Biochemist: The target is a DUF503 domain-containing protein from a Chloroflexota bacterium, possibly just one domain of it. Its sequence is: MFVACLRLTLAMPENESLKGKRAVVHRLRDRVRQRFPVAVAEIESLDDRRLATIGVACVSNNAAHGHAVLMSIRDFVEDLRLDAELRDVETESLQAF

The starting design is a 92-residue minibinder: GSEVEFLNVDEDGISEKDLKKIEKIVERLEKVAEEKGIEEYKIMALAFKNKSGSFIIIVFLARKDPETGEYSVVAAGAVQAELSDEAVRRNQ

The two are predicted to dock like this:
């Protein structure tokens, strides 16, 4: 059993408030959770109104499949019409059991 | 409560304060499992290191499909935790 981990870094260079950022993050999280059976949370930059770091975890019996799901999430987020730019993508795979 | 599987972090490296936060998430996830009639599941914890040197722990419920034996995530919560780098295992 593997857990595929994804870190996404999003920039909102024109956003003026933490409330505005939280709305973008909530929308992203909800849209990803609706389409993919994954865990999603903001993991860094919580007090920065112009930057959001999103962590994703996907469980799979196959590490390559888990990675493919994460790449699909990256593509999905890139195609979302959010007031945000995807700046960085990092992945990792962990053997759980 | 349910046993939590810590994926990349040593439970002994987590403060009692932060473990209590994790326990609250576990209680919520167990309630979700009960409400959805999930009979076989695991609760897992995964640490993400941020650039400031602190960590976010994602605690999630993964159900086992009784027909295929495959696990998938159903619900999750997160908590900020103060961990040392030594408490977190690196992927190999």
């Amino acid at each position: 059993m593997f857990v595929a981990c994804l870190r996404l870094t999003l920039a909102m260079p024109e956003n003026e408030s933490l409330k505005g950022k939280r709305a973008v993050v909530h929308r992203l999280r909800d849209r990803v959770r609706q389409r993919f059976p994954v865990a999603v949370a903001e993991i860094e930059s919580l007090d920065d109104r112009r930057l959001a770091t999103i962590g994703v975890a996907c469980v799979s019996n196959n590490a390559a499949h888990g990675h493919a799901v994460l790449m699909s999430i990256r593509d999905f987020v890139e195609d979302l019409r959010l007031d945000a730019e995807l700046r960085d993508v990092e992945t990792e795979s962990l053997q759980a059991f | 409560g349910s046993e939590v599987e810590f994926l990349n972090v040593d439970e002994d490296g987590i403060s009692e304060k932060d473990l209590k936060k994790i326990e609250k998430i576990v209680e919520r996830l167990e309630k979700v499992a009960e409400e959805k009639g999930i009979e076989e599941y695991k609760i897992m914890a995964l640490a993400f290191k941020n650039k400031s040197g602190s960590f976010i722990i994602i605690v999630f419920l993964a159900r086992k499909d009784p027909e295929t034996g495959e696990y998938s995530v159903v619900a999750a919560g997160a908590v900020q935790a103060e961990l040392s780098d030594e408490a977190v295992r690196r992927n190999q």

Where does it sit?

Structural biologist: On a largely hydrophobic face of the target's strands, bordered by a loop and a helix. The binder's own strands lay Met44, Leu46, Phe48, Ile56, Ile58 and Phe60 across it. Every structure and every rise or fall in binding here is a computed prediction, unconfirmed by experiment.

Biochemist: Each round modifies the baseline, the best design so far. What comes of binder Ile58 to Met and Val73 to Leu?

Structural biologist: The variant ranks far lower, with no reliable pose. In the baseline, Ile58 rests on target Ala41, and Val73 on target Val38 and Ala39. Both substitutions remove beta-branched side chains, which suit strands, but either could be responsible.

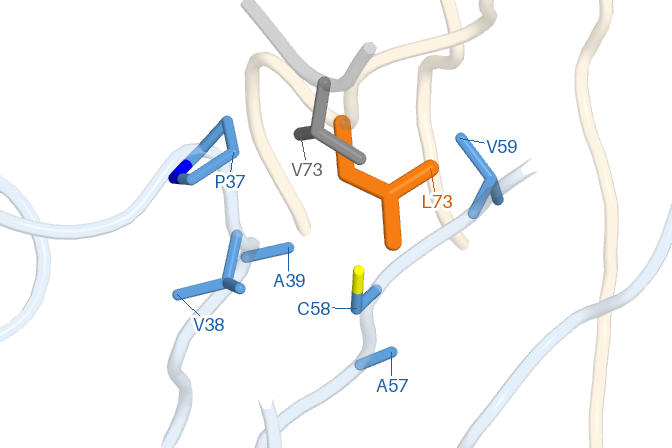
Val73 to Leu near target Val38 and Ala39, with the old side chain gray, the new one orange and target residues blue. The close-ups each come from a single predicted structure, whose polar contacts are dashed; some don't hold up in repeat predictions, and the text doesn't count them.

Biochemist: How about Ile56 to Asn with Asn91 to Ala?

Structural biologist: It scores below the baseline, and its placement is uncertain. Binder Asn91 has no steady contact to lose, whereas Ile56 lies against target Ile43. A polar amide beside that hydrocarbon is the likelier problem.

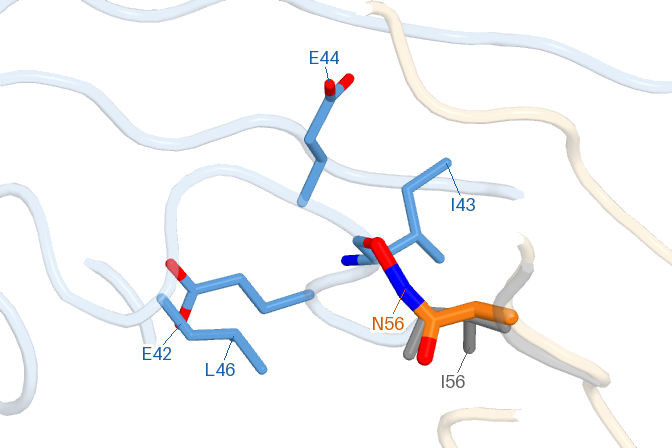
Ile56 to Asn beside target Ile43 and Glu44.

Biochemist: And Leu7 to Ala with Ala76 to Asn?

Structural biologist: This pair ranks far higher and becomes the baseline. Binder Leu7 covers target Val3 and Ala96, while Ala7 only grazes Val3. Asn76 keeps alanine's contact with target Ala39 and adds a hydrogen bond to the Val40 backbone. Nearby, binder Ser72 meets target Pro37, Val73 forms a backbone-to-backbone hydrogen bond with that proline, and the Val74 backbone bonds to target Arg33. Better anchoring along this edge may explain the gain, though the smaller Ala7 could contribute.

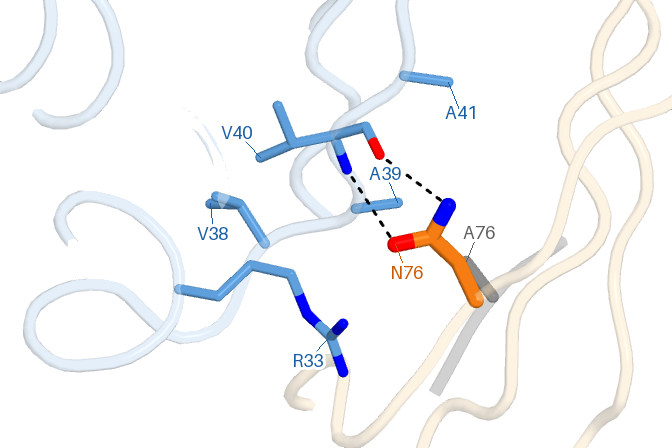
Ala76 to Asn near target Arg33, Ala39 and Val40.

Biochemist: What about Val73 to Leu with Ala75 to Tyr?

Structural biologist: That scores far below the new baseline, without a dependable pose. Binder Val73 nestles against target Pro37, Val38 and Ala39, and Ala75 just brushes Arg33. Larger side chains may crowd this edge. Leu73 has now appeared in two steep drops, though never alone.

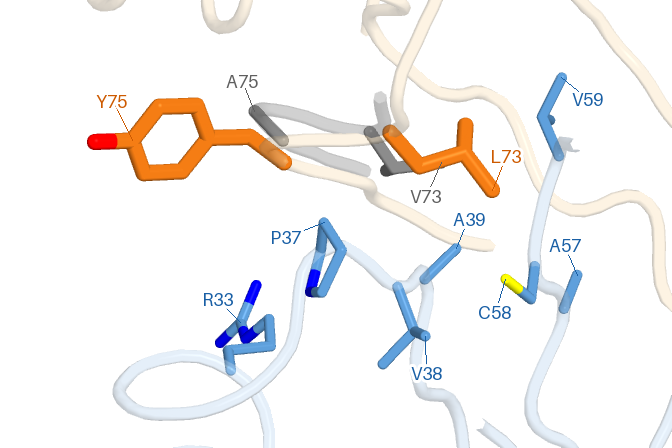
Val73 to Leu and Ala75 to Tyr near target Arg33, Pro37, Val38 and Ala39.

Biochemist: Suppose Ser15 goes to Pro and Asn76 to Ala?

Structural biologist: The design ranks far lower. Binder position 15, in a loop, has no steady target contact either way. Ala76 still touches target Ala39 but cannot bond to Val40, and the binder's Val74 bond to target Arg33 disappears. A new salt bridge from binder Arg90 to target Glu92 does not compensate. This suggests Asn76 matters, although proline could also disturb the binder's fold.

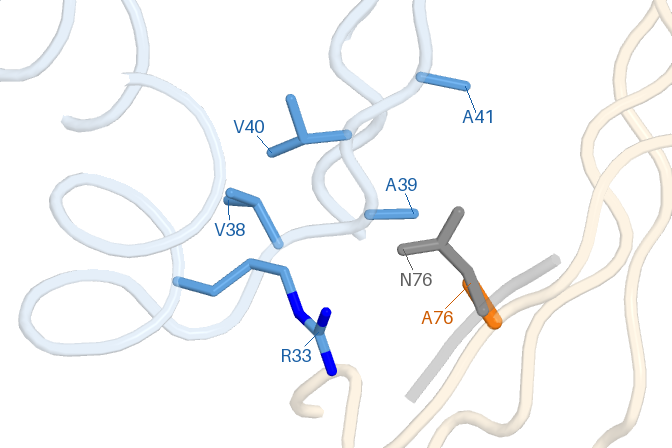
Asn76 to Ala near target Ala39 and Val40.

Biochemist: What do Glu70 to Asp and Asn91 to Lys do?

Structural biologist: They rank about level, so the baseline stays. Binder Asp70 hydrogen-bonds to target Asn61, which Glu70 only skims. Asn91 lightly touches target Leu94 and Gln95, and Lys91 only Leu94. An extra hydrogen bond at the rim may gain little because water competes for it.

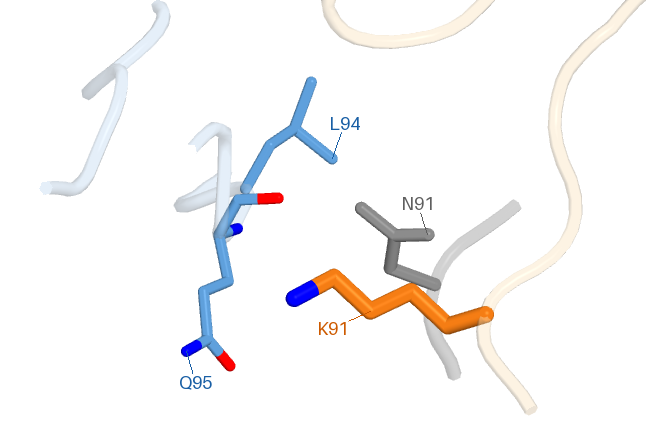
Asn91 to Lys near target Leu94 and Gln95.

Biochemist: And Lys42 to Ile with Met44 to Arg?

Structural biologist: That variant falls far below the baseline. Both original binder residues lean on target Phe97. Arg44 still does, but Ile42 contacts target Met1 instead. Binder Tyr71 also loses Phe97, and Phe60 loses target Ala57. Putting a charge in place of methionine plausibly unsettles this hydrophobic corner, though Ile42 may share the blame.

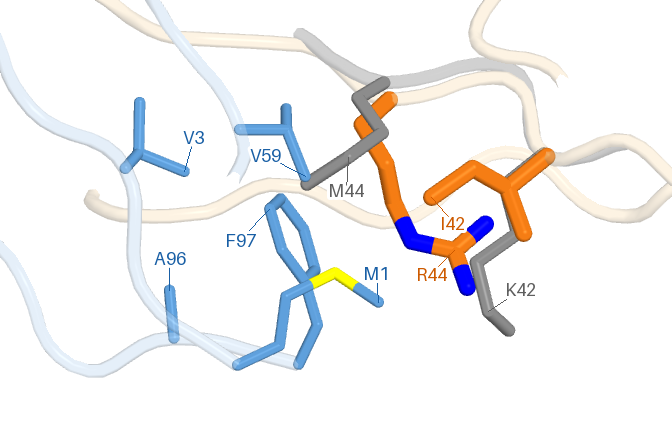
Met44 to Arg and Lys42 to Ile near target Met1, Val59 and Phe97.

Biochemist: What happens with Lys51 to His and Ile56 to Val?

Structural biologist: The ranking hardly moves, and neither is kept. In a binder loop, His51 retains lysine's packing and backbone hydrogen bond with target Glu44, adding a side-chain bond. Val56 still reaches target Ile43, so a smaller hydrophobic residue seems adequate.

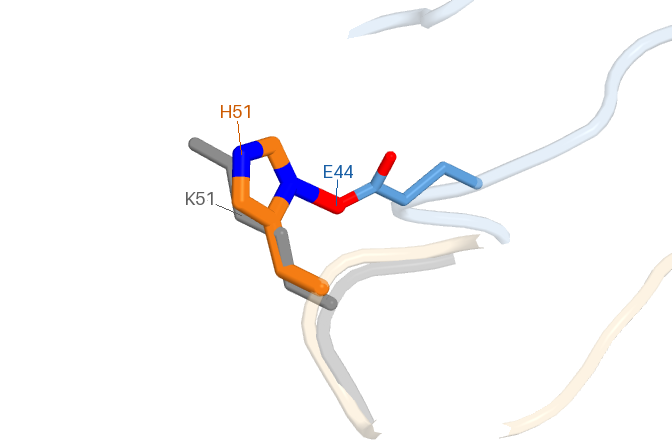
Lys51 to His beside target Glu44.

Biochemist: How does Ile56 to Val fare with Ala62 to Pro?

Structural biologist: It ranks lower. Binder Val56 keeps target Ile43, and position 62 only grazes target Val59 either way. Some contacts appear elsewhere, but the binder's Phe60, Tyr71 and Lys51 lose their packing on target Ala57, Phe97 and Glu44, respectively. Since Val56 was just tolerated, I suspect proline, which lacks the backbone NH that strands use for pairing.

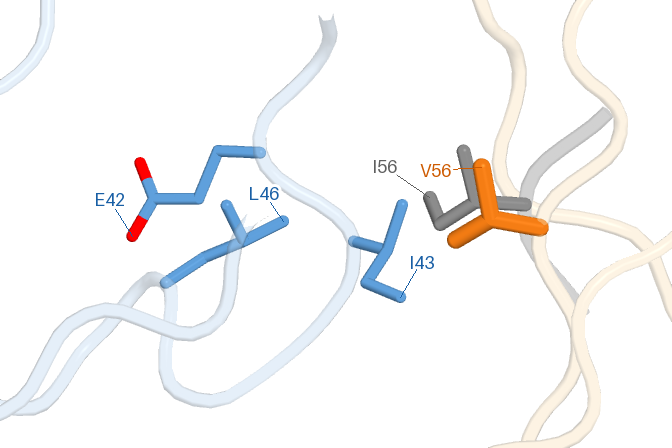
Ile56 to Val near target Glu42 and Ile43.

Biochemist: And Ser52 to Asn with Ile56 to Val?

Structural biologist: This one scores above the baseline, and both substitutions carry forward. Binder Ser52 has no steady contact, whereas Asn52 bonds through its backbone to target Glu44. Val56 stays on target Ile43. Binder Asn50 gains hydrogen bonds to target Arg7 and the Ile43 backbone, although the Lys51 packing and Val74 bond are lost. Val56 brought no gain with its other partners, so Asn52 may be helping by reshaping the loop.

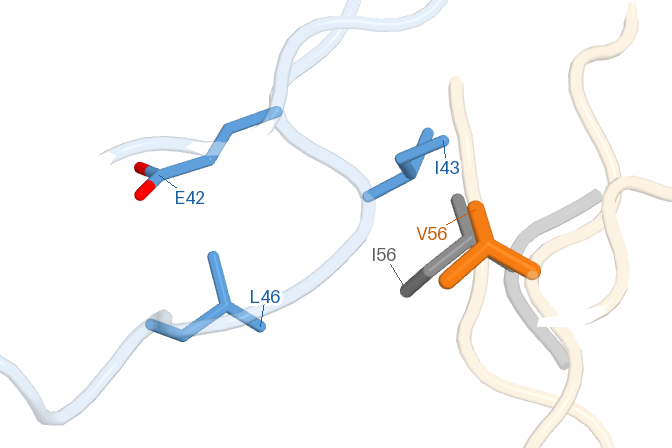
Ile56 to Val beside target Ile43 and Leu46.

Biochemist: What of Ala62 to Ser with Val73 to Ile?

Structural biologist: The pair ranks lower. Binder Ser62, like alanine, scarcely reaches target Val59. Ile73 preserves valine's contacts and extends to target Ala57, Cys58 and Val59, but binder Tyr71 loses target Val59 and Phe97. The extra bulk may displace that neighbor, so a residue can touch more without improving the design.

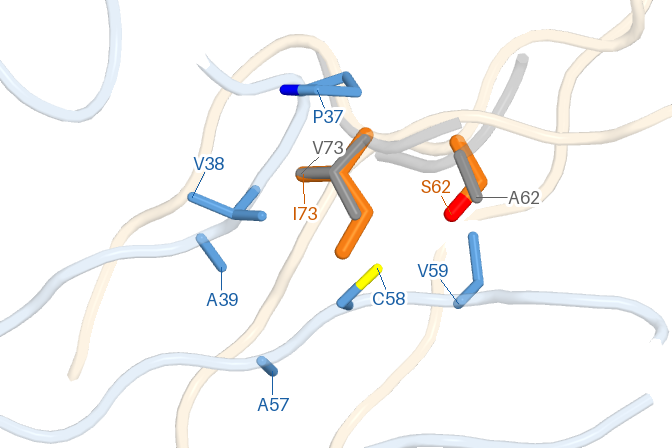
Val73 to Ile and Ala62 to Ser near target Val38, Ala57, Cys58 and Val59.

Biochemist: How about Phe48 to Tyr and Asn76 to Ile?

Structural biologist: Together they score far below the baseline, and no convincing pose emerges. Binder Phe48 sits on target Cys5, Ile43 and Gly55, where a hydroxyl might be hard to accommodate. Asn76 hydrogen-bonds to target Arg33 and the Val40 backbone in this baseline, which isoleucine's side chain cannot do.

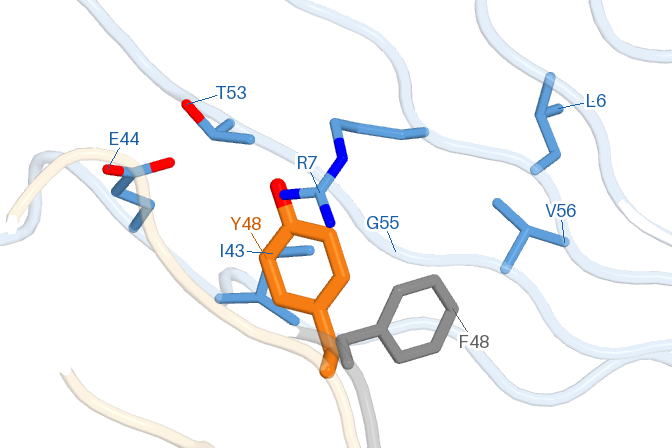
Phe48 to Tyr, overlaid on the baseline pose, near target Ile43 and Gly55.

Biochemist: And Phe48 to Met with Asn76 to Ile?

Structural biologist: Again it ranks far lower, with no trustworthy placement. Methionine is hydrophobic but lacks the flat ring that covers target Gly55 and its neighbors. Because both rounds include Ile76, neither shows what changing binder Phe48 alone would cost.

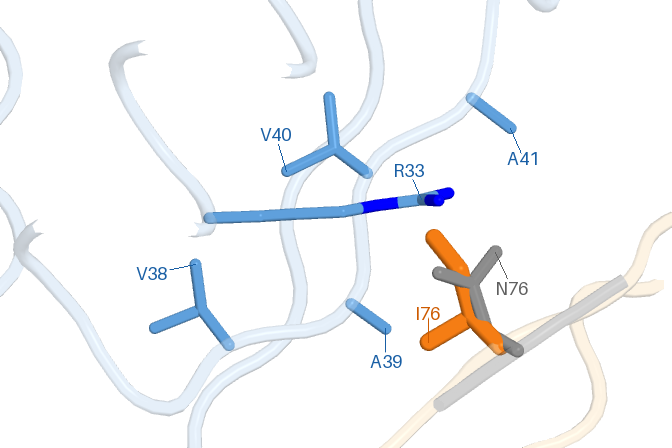
Asn76 to Ile, overlaid on the baseline pose, near target Arg33, Ala39 and Val40.

Biochemist: What follows from Lys51 to His with Arg90 to Lys?

Structural biologist: It scores about even, leaving the baseline unchanged. Binder His51 keeps the backbone bond to target Glu44 and adds a hydrogen bond to target Glu90. Binder Lys90 gives up arginine's faint contacts with target Glu92 and Leu94. Position 51 seems tolerant, perhaps because its backbone does the main work.

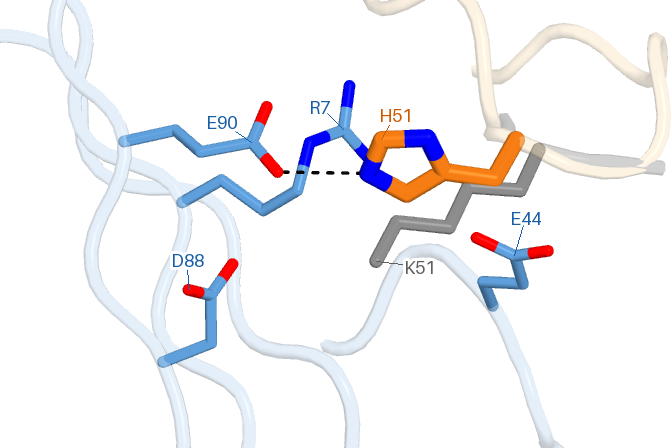
Lys51 to His near target Glu44 and Glu90.

Biochemist: And Phe48 to Leu with Phe60 to Glu?

Structural biologist: The result ranks far lower, and the pose cannot be trusted. Binder Phe60 spans target Val3, Ala39, Ala57 and Val59, so glutamate would probably bury an unpaired charge. Leu48 also removes the ring over target Cys5, Ile43 and Gly55. Their costs cannot be separated.

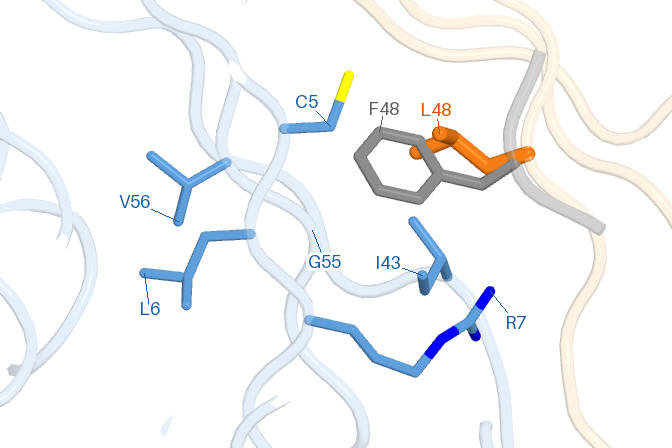
Phe48 to Leu, overlaid on the baseline pose, near target Cys5, Ile43 and Gly55.

Biochemist: What about Ala7 to Val with Met44 to Lys?

Structural biologist: That lands far below the baseline. Binder Val7 presses on target Val3 and Leu94, where alanine only skims Val3 and Ala96. Lys44 contacts target Met1 instead of methionine's partner Phe97, and binder Tyr71 loses target Val59 and Phe97. This echoes Arg44, suggesting positive charge is unwelcome there, though added bulk at position 7 may also hurt.

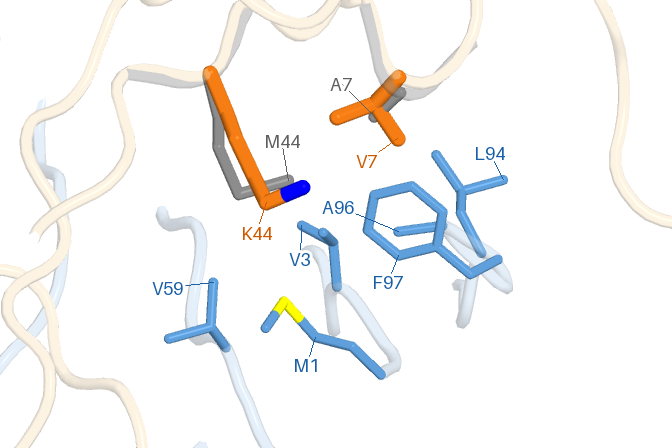
Met44 to Lys and Ala7 to Val near target Met1, Val3, Leu94 and Phe97.

Biochemist: And Glu5 to Ile with Leu46 to Tyr?

Structural biologist: It ranks higher, and both are kept. Binder Glu5 has no steady contact, while Ile5, in the same loop, settles against target Phe97. On the strand, Tyr46 gives up leucine's contact with target Val3, keeps Cys5 and hydrogen-bonds to Glu92. Binder Ile58 also gains target Ala39 and Val40. Covering an aromatic ring and giving a hydroxyl an acidic partner could both help.

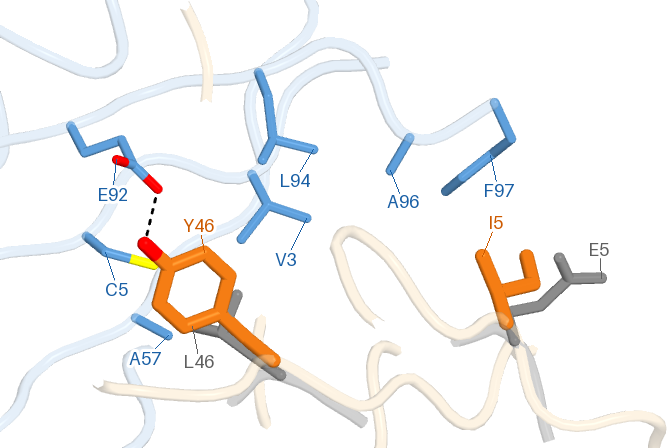
Leu46 to Tyr and Glu5 to Ile near target Cys5, Glu92 and Phe97.

Biochemist: Which design is best overall?

Structural biologist: That one, which ranks far above the start and has a confidently predicted interface. It carries Glu5 to Ile, Leu7 to Ala, Leu46 to Tyr, Ser52 to Asn, Ile56 to Val and Ala76 to Asn. Its sequence is: GSEVIFANVDEDGISEKDLKKIEKIVERLEKVAEEKGIEEYKIMAYAFKNKNGSFVIIVFLARKDPETGEYSVVANGAVQAELSDEAVRRNQ

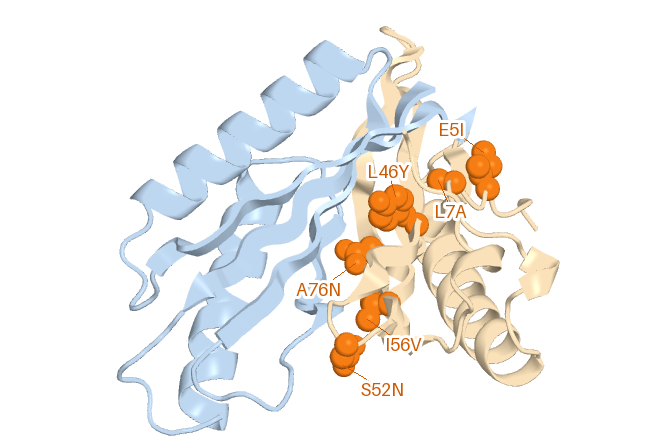
The final complex, with the target pale blue, the binder pale orange and side chains that differ from the start as orange spheres.

Biochemist: So what does this target want from a binder?

Structural biologist: The predictions favor a hydrophobic center with polar anchors around it, bearing in mind that the substitutions all came in pairs. In the center, they favor binder Phe48 over target Cys5, Ile43 and Gly55, Phe60 over Val3, Ala57 and Val59, and branched hydrophobic residues at binder positions 56 and 58. Around target Phe97, they favor the binder's Ile5, Met44 and Tyr71, with a small residue at position 7.

At the edges, they favor a compact Val73 against target Pro37, and Asn76 bonding to the target's Val40 backbone. Binder Tyr46 reaches target Glu92, and binder residues 49 to 52 hydrogen-bond to target Arg7 and Glu44.

They disfavor designs with charge at binder positions 44 or 60, a polar residue at 56, extra bulk at 73, proline at 62, or replacements for Phe48 and Asn76.